Scientist: The target is a YbjN domain-containing protein: MTEPLCATLIERYLCTRGRRYFRGQHDGEFFFVTDAHPQRLHVHLEISPAHPEVFAIRVAPACFFPAGDRALLARFADRWNTQRRGVTAIVHNSSDPQRIGVTAYKSQWIAGPVDFSEFAVFVDRAIGASIELFGELNRVAELPQTPPLMRDAG

The starting minibinder is: NIDKYEKQYNTAMDFIEDMIKDLLESKKSPKLVIKLIIIAILLKIIFKLIKKYAKKKSKKSKKKLKKLMKLFSKAYKIFIKLYYKYHKLKQ

This is the structural model for those sequences.
């Protein structure tokens, strides 16, 4: 059974997974929280308002990383992305120059009717891969290091 | 009936808790933190009252419940606006 990419399709997916969610400010935009070690991940599901055939999934924790971790995070993201594990790790700036963020990103061009089961598997896999990404990232960011003396040497 | 409001309340609390924790750690946007705390308290109080009046069967209680549900929806929309302000900070 197939149906168009639309807000109803996404909402049905969320309901069948028992997800608590809220609708965003435009049609086809949804937010929810999923469990991840050690913290919750914020999930953004969106049909692009500029490109209604493009479905995007963005997953990020609420927390940011210190800007001093940029090289570490970039190396992690490059290694992860080379493995082609279903989501892209994006290291990005924040409005705070001392903090940087990491987002797991996946998009798909869906030009015609889509099977609900295939759509649901696609979203489930992207969320699962995102959980793996942040699980591995938290281990890298939590390595037992003696951090404080290196910062004051400048 | 109240399942919708309970899901919305729990979702809002999860997001608000995460946002407040992050904003306090960064020491950024203290006005946003204050607004998030106020909205969390309002949503909590209104939701408790929705649960209280949902158990009552009088006509007066049903009118109060409908007013509380509308008030909850207004507060929930404010939460969504605050989330977008926070979300832009992460961009």
């Amino acid at each position: 059974m197939t149906e168009p990419l639309c807000a109803t399709l996404i909402e049905r997916y969320l309901c069948t997974r028992g997800r608590r969610y809220f609708r965003g400010q435009h049609d086809g935009e949804f937010f929810f929280v999923t469990d991840a070690h050690p913290q919750r991940l914020h999930v953004h599901l969106e049909i692009s308002p500029a490109h209604p055939e493009v479905f995007a999934i963005r997953v990020a924790p609420a927390c940011f990383f210190p800007a001093g971790d940029r090289a570490l995070l970039a190396r992690f993201a490059d290694r992860w992305n080379t493995q082609r594990r279903g989501v892209t790790a994006i290291v990005h700036n924040s409005s705070d120059p001392q903090r940087i963020g990491v987002t797991a990103y996946k998009s798909q061009w869906i030009a015609g009717p889509v099977d609900f089961s295939e759509f649901a598997v696609f979203v489930d896999r992207a969320i699962g891969a995102s959980i793996e990404l942040f699980g591995e990232l938290n281990r890298v960011a939590e390595l037992p290091q003696t951090p404080p003396l290196m910062r004051d040497a400048g | 009936n109240i399942d919708k409001y309970e899901k919305q309340y729990n979702t809002a609390m999860d997001f608000i808790e995460d946002m407040i924790k992050d904003l306090l750690e960064s020491k950024k946007s203290p006005k946003l933190v204050i607004k998030l705390i106020i909205i969390a308290i309002l949503l909590k109080i209104i939701f408790k009252l929705i649960k209280k009046y949902a158990k009552k069967k009088s006509k007066k209680s049903k009118k109060k419940l409908k007013k509380l549900m509308k008030l909850f929806s207004k507060a929930y929309k404010i939460f969504i606006k605050l989330y977008y302000k926070y979300h832009k900070l992460k961009q």

Colleague: Every structure and binding outcome here is predicted from a modelled interface, not measured.

Scientist: Would the variant with T11V in helix 1 and L89I in the end loop bind less well than the start?

Colleague: No, it is predicted to bind better and becomes the parent. V11 rests against target R20, Y21 and F22 as threonine did, and a methyl replacing the hydroxyl may suit those rings. Binder position 89 trades backbone hydrogen bonds with target S95 for packing against F31. Either mutation could be responsible.

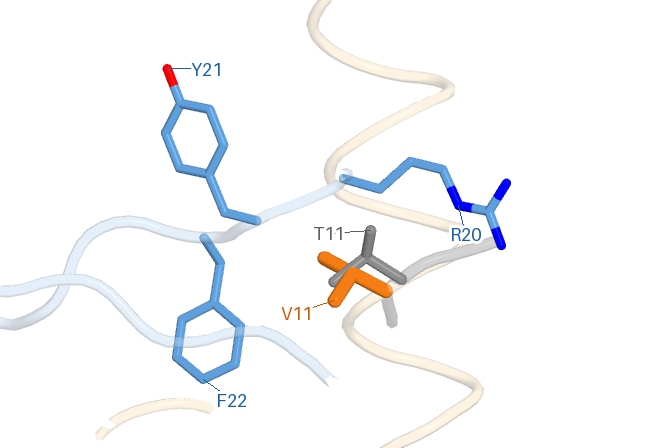
T11V beside target R20, Y21 and F22, with the old side chain gray, the new one orange and target residues blue. Dashes in these pictures mark polar contacts in a single prediction; the text goes by what most predictions agree on, which may be fewer bonds.

Scientist: Is the variant with D22H in helix 1 and S29Q in the following loop a better binder?

Colleague: No, it is predicted to be poorer, and it docks differently. Mostly neutral histidine loses the binder's D22 salt bridge to target R99, a plausible cost. Neither residue at binder position 29 holds a steady contact, though the effects aren't separated.

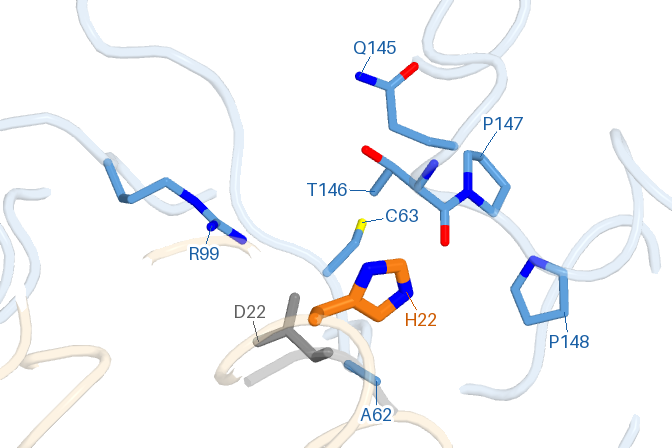
D22H with target A62, C63 and R99.

Scientist: Which way does affinity move with D22E plus Y84F in helix 3?

Colleague: Sharply downward in the prediction. The parent's Y84 hydrogen-bonds to target E29 and the Q25 backbone. Phenylalanine lacks its hydroxyl, while glutamate lengthens the acid facing target R99. No reliable pose emerges, so the cause is unclear.

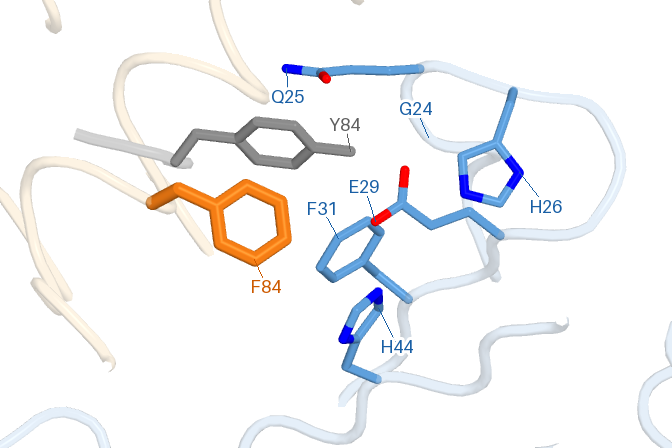
Y84F with target Q25, E29 and F31.

Scientist: Would Y84L with H87E, also in helix 3, bind less well?

Colleague: Yes, predicted binding is far weaker, with no dependable placement. Leucine cannot make tyrosine's side-chain hydrogen bonds, and an acid replaces the histidine that bonded to target H42. Either might matter.

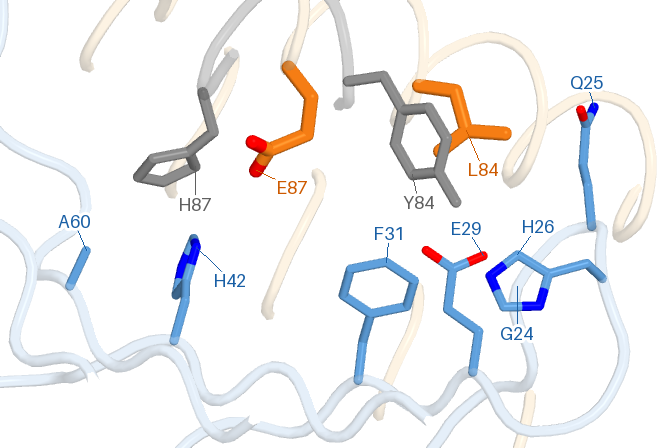
Y84L and H87E with target Q25, E29, F31 and H42.

Scientist: Is V11F with F15W an improvement on the parent?

Colleague: No, it is predicted to be much poorer, and its pose is unresolved. The parent's F15, in helix 1, nestles among target F22, F31, F32, V33 and H42. Enlarging both it and neighbouring V11 may overcrowd that patch.

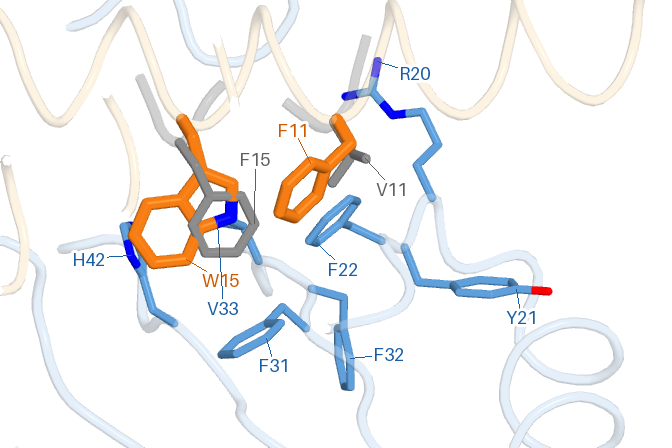
V11F and F15W with target Y21, F22, F31 and V33.

Scientist: Where does affinity go with L23A in helix 1?

Colleague: Downward, as modelled. Leucine only grazes target R99, and alanine makes no lasting contact. Binder D14 also loses a salt bridge to target R40. The local contacts explain little; perhaps leucine supports the binder's fold.

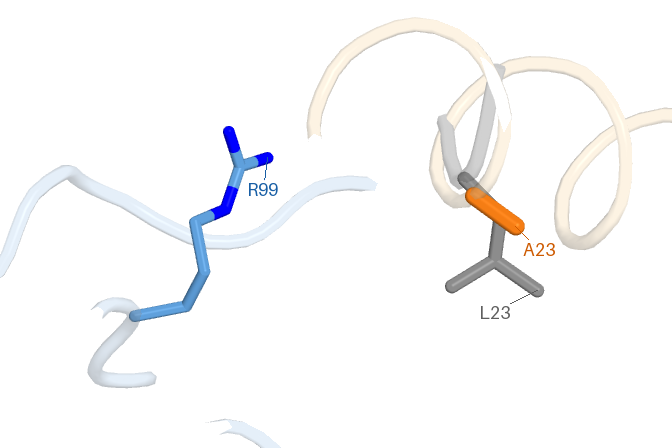
L23A with target R99.

Scientist: Would Y76I with K85E, both in helix 3, weaken binding?

Colleague: No, predicted binding is far better, making this the parent. I76 lies against target F22 as tyrosine did, and binder position 85 still just brushes target S95. The pose shifts, however: binder K7, Q8 and V11 gain packing on target R20, F22 and F32 respectively, while some contacts go, including binder D14's salt bridge to R20. The reseating may explain the gain, but neither mutation can take sole credit.

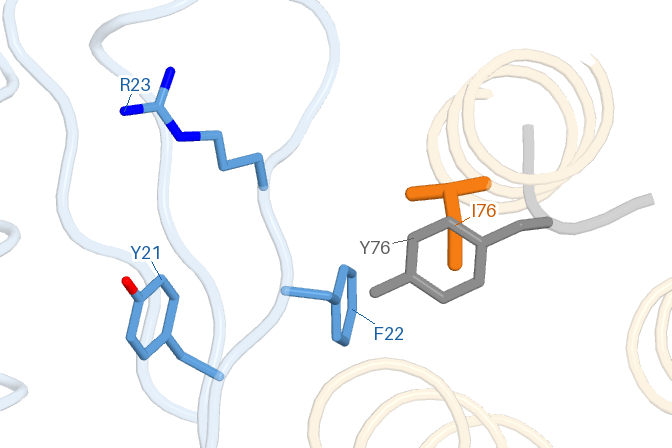
Y76I with target Y21, F22 and R23.

Scientist: Does D18F in helix 1 make a better binder?

Colleague: No, a far poorer one by prediction, without a trustworthy pose. Binder D18 forms a salt bridge with target R40 and a hydrogen bond with H42. A bulky nonpolar ring can supply neither, which probably explains the drop.

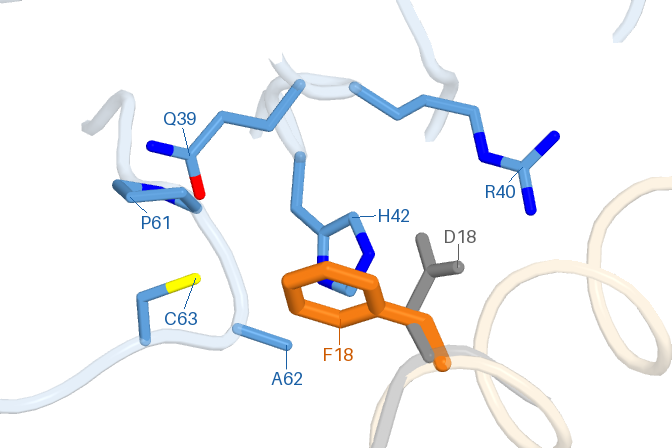
D18F laid onto the earlier design's pose, with target R40, H42 and A62.

Scientist: Which direction does affinity take with K88N in the end loop?

Colleague: Upward in the prediction, so we carry it forward. Packing moves from target N93 and S94 to S94 and S95, and binder E85 gains a backbone hydrogen bond to S95. The shorter, neutral side chain may let the binder settle closer to this target loop.

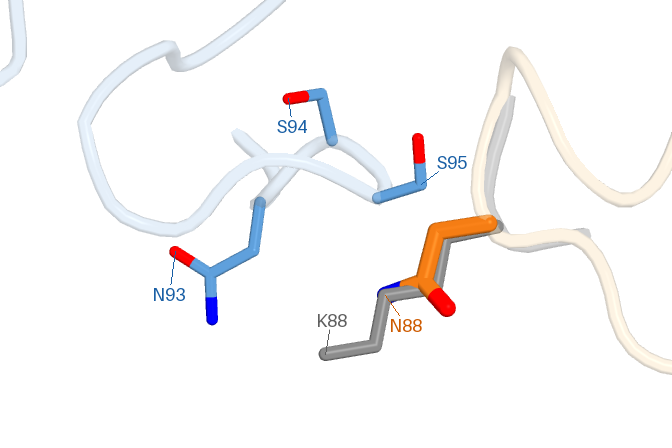
K88N with target N93, S94 and S95.

Scientist: Would E17D with D22E, both in helix 1, bind less well?

Colleague: Yes, much less well, as computed. This parent's E17 pairs with target R40, but the shorter aspartate apparently cannot reach, and binder D14 loses its bonds to R40 too. Binder E22 keeps the salt bridge to target R99. That suggests trouble around R40, though D22E may contribute.

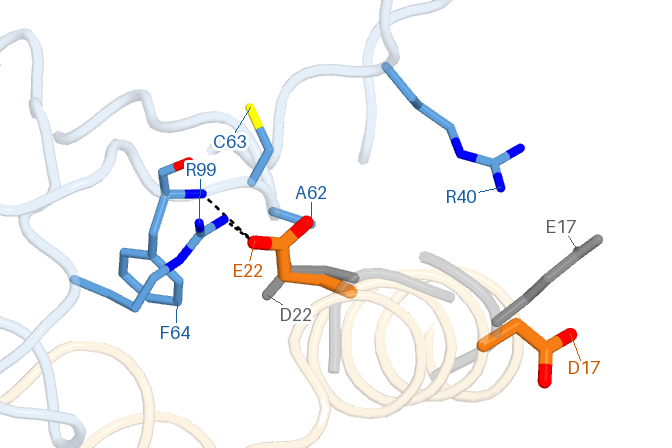
E17D and D22E with target R40, C63, F64 and R99.

Scientist: Is Y83F, in helix 3, better than the parent?

Colleague: No, it is predicted to be far poorer. The ring still meets target F31 and adds H42. Elsewhere some contacts form, while binder Q8 leaves target F22 and binder K77 loses its backbone hydrogen bond to target Q25. The missing hydroxyl has no hydrogen bond to the target in the parent, so the contacts don't readily explain such a large loss.

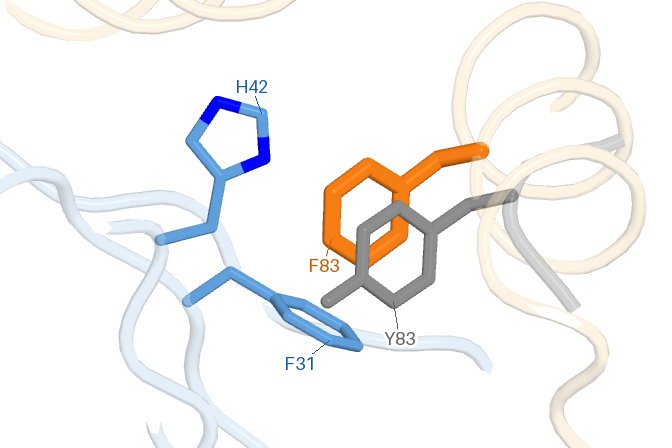
Y83F with target F31 and H42.

Scientist: How does affinity move with Y84P and Y86M in helix 3?

Colleague: It is predicted to stay about level, and the parent is kept. Proline gives up tyrosine's contacts with target Q25 and E29. In a shifted pose, binder position 86 moves from target A62 and F64 to F31, H42, V43, H44 and R58. Flexible methionine's packing may offset the losses, so binder Y84 appears replaceable in some settings.

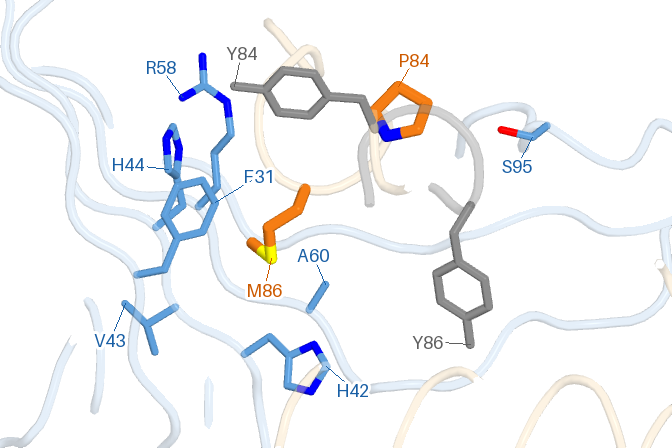
Y84P and Y86M with target F31, H42, H44 and S95, the old binder laid onto the new pose.

Scientist: Would D14W in helix 1, together with N88W, bind less well?

Colleague: Yes, predicted binding falls steeply. W14 lies against target R20 and V33 but forfeits aspartate's salt bridge and backbone hydrogen bond to R40. W88 only skims target F64, S94 and S95. Added bulk seems a poor substitute for charge pairing and a close fit.

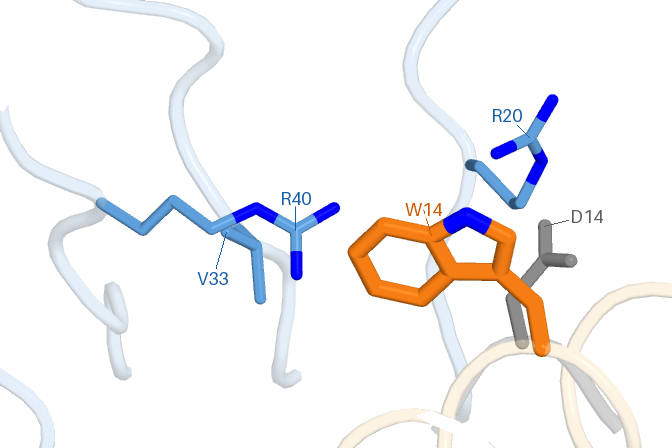
D14W with target R20, V33 and R40, the old binder laid onto the new pose.

Scientist: Is K28S, in the loop after helix 1, combined with Y83F a better binder?

Colleague: No, it is predicted to be poorer. Serine exchanges lysine's hydrogen bond to target Q98 for bonds to D96 and R99, while binder K7, V11 and A12 lose some packing. The decline is milder than with Y83F alone, so K28S may compensate in part.

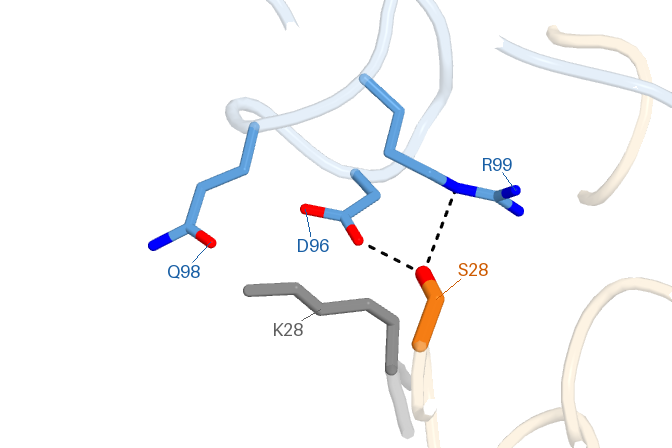
K28S with target D96, Q98 and R99.

Scientist: Which way does affinity go with A12S in helix 1 plus Y83L?

Colleague: Far downward, as modelled, with a different pose. Binder A12 sits against target F22, whereas the more polar serine hardly reaches it. L83 still contacts target F31 but offers no aromatic face. Either could unsettle the fit.

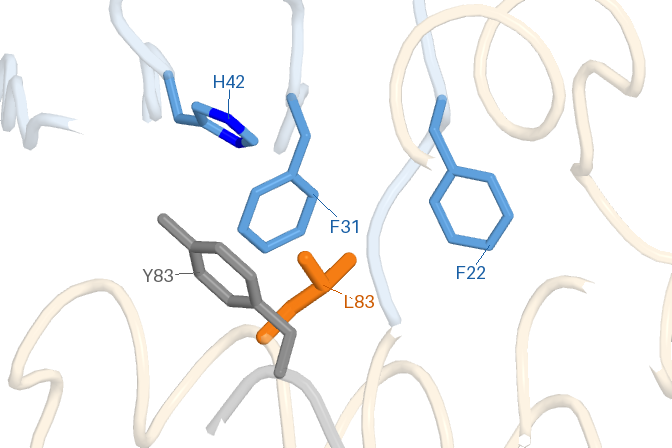
Y83L with target F22, F31 and H42.

Scientist: Would S29Q, paired with I80V in helix 3, bind less well?

Colleague: No, it is predicted to bind better, and both are kept. Serine had no steady partner, but the longer Q29 hydrogen-bonds to target S95 and touches D96. V80 keeps target G24, Q25 and F31 while releasing F22, and binder K81 now meets Q25. Either mutation may help. Q29 had no such contacts alongside D22H, so its role probably depends on the pose.

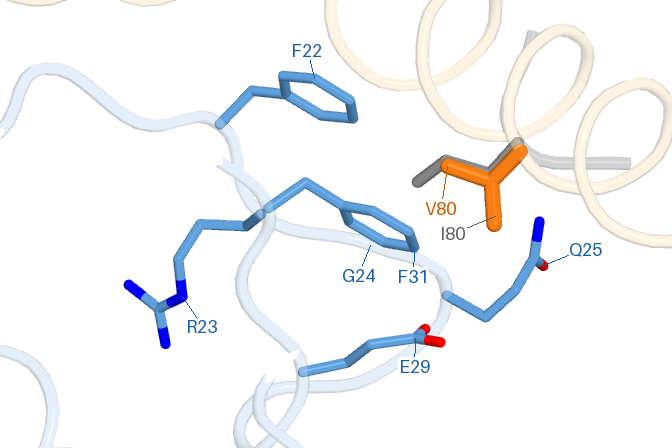
I80V with target F22, G24, Q25 and F31.

Scientist: Which design is best overall?

Colleague: The one carrying T11V, S29Q, Y76I, I80V, K85E, K88N and L89I, predicted to bind far better than the start: NIDKYEKQYNVAMDFIEDMIKDLLESKKQPKLVIKLIIIAILLKIIFKLIKKYAKKKSKKSKKKLKKLMKLFSKAIKIFVKLYYEYHNIKQ

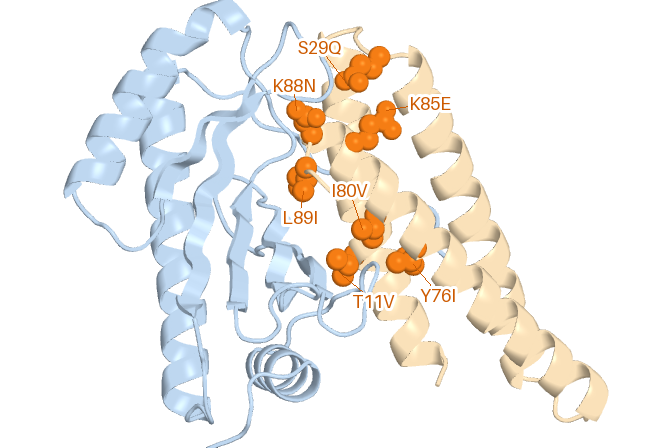
The final complex, with the target pale blue, the binder pale orange and side chains that differ from the start as orange spheres.

Scientist: What does this target want from a binder?

Colleague: The predictions favor closely fitted nonpolar packing around target F22 and F31: compact aliphatic side chains at binder positions 11, 12, 76 and 80, phenylalanine at 15 and 79, and specifically tyrosine at 83. They favor binder acids D14, E17 and D18 near target R40, and binder D22 facing target R99. Along the target's S94 to D96 loop, they favor neutral amides, as in binder N88 and possibly Q29.

They argue against large rings replacing those acids, enlarging binder positions 11 and 15 together, and trimming binder L23. Even conservative swaps, such as dropping the Y83 hydroxyl or changing acid lengths at 17 and 22 together, can carry a large predicted cost.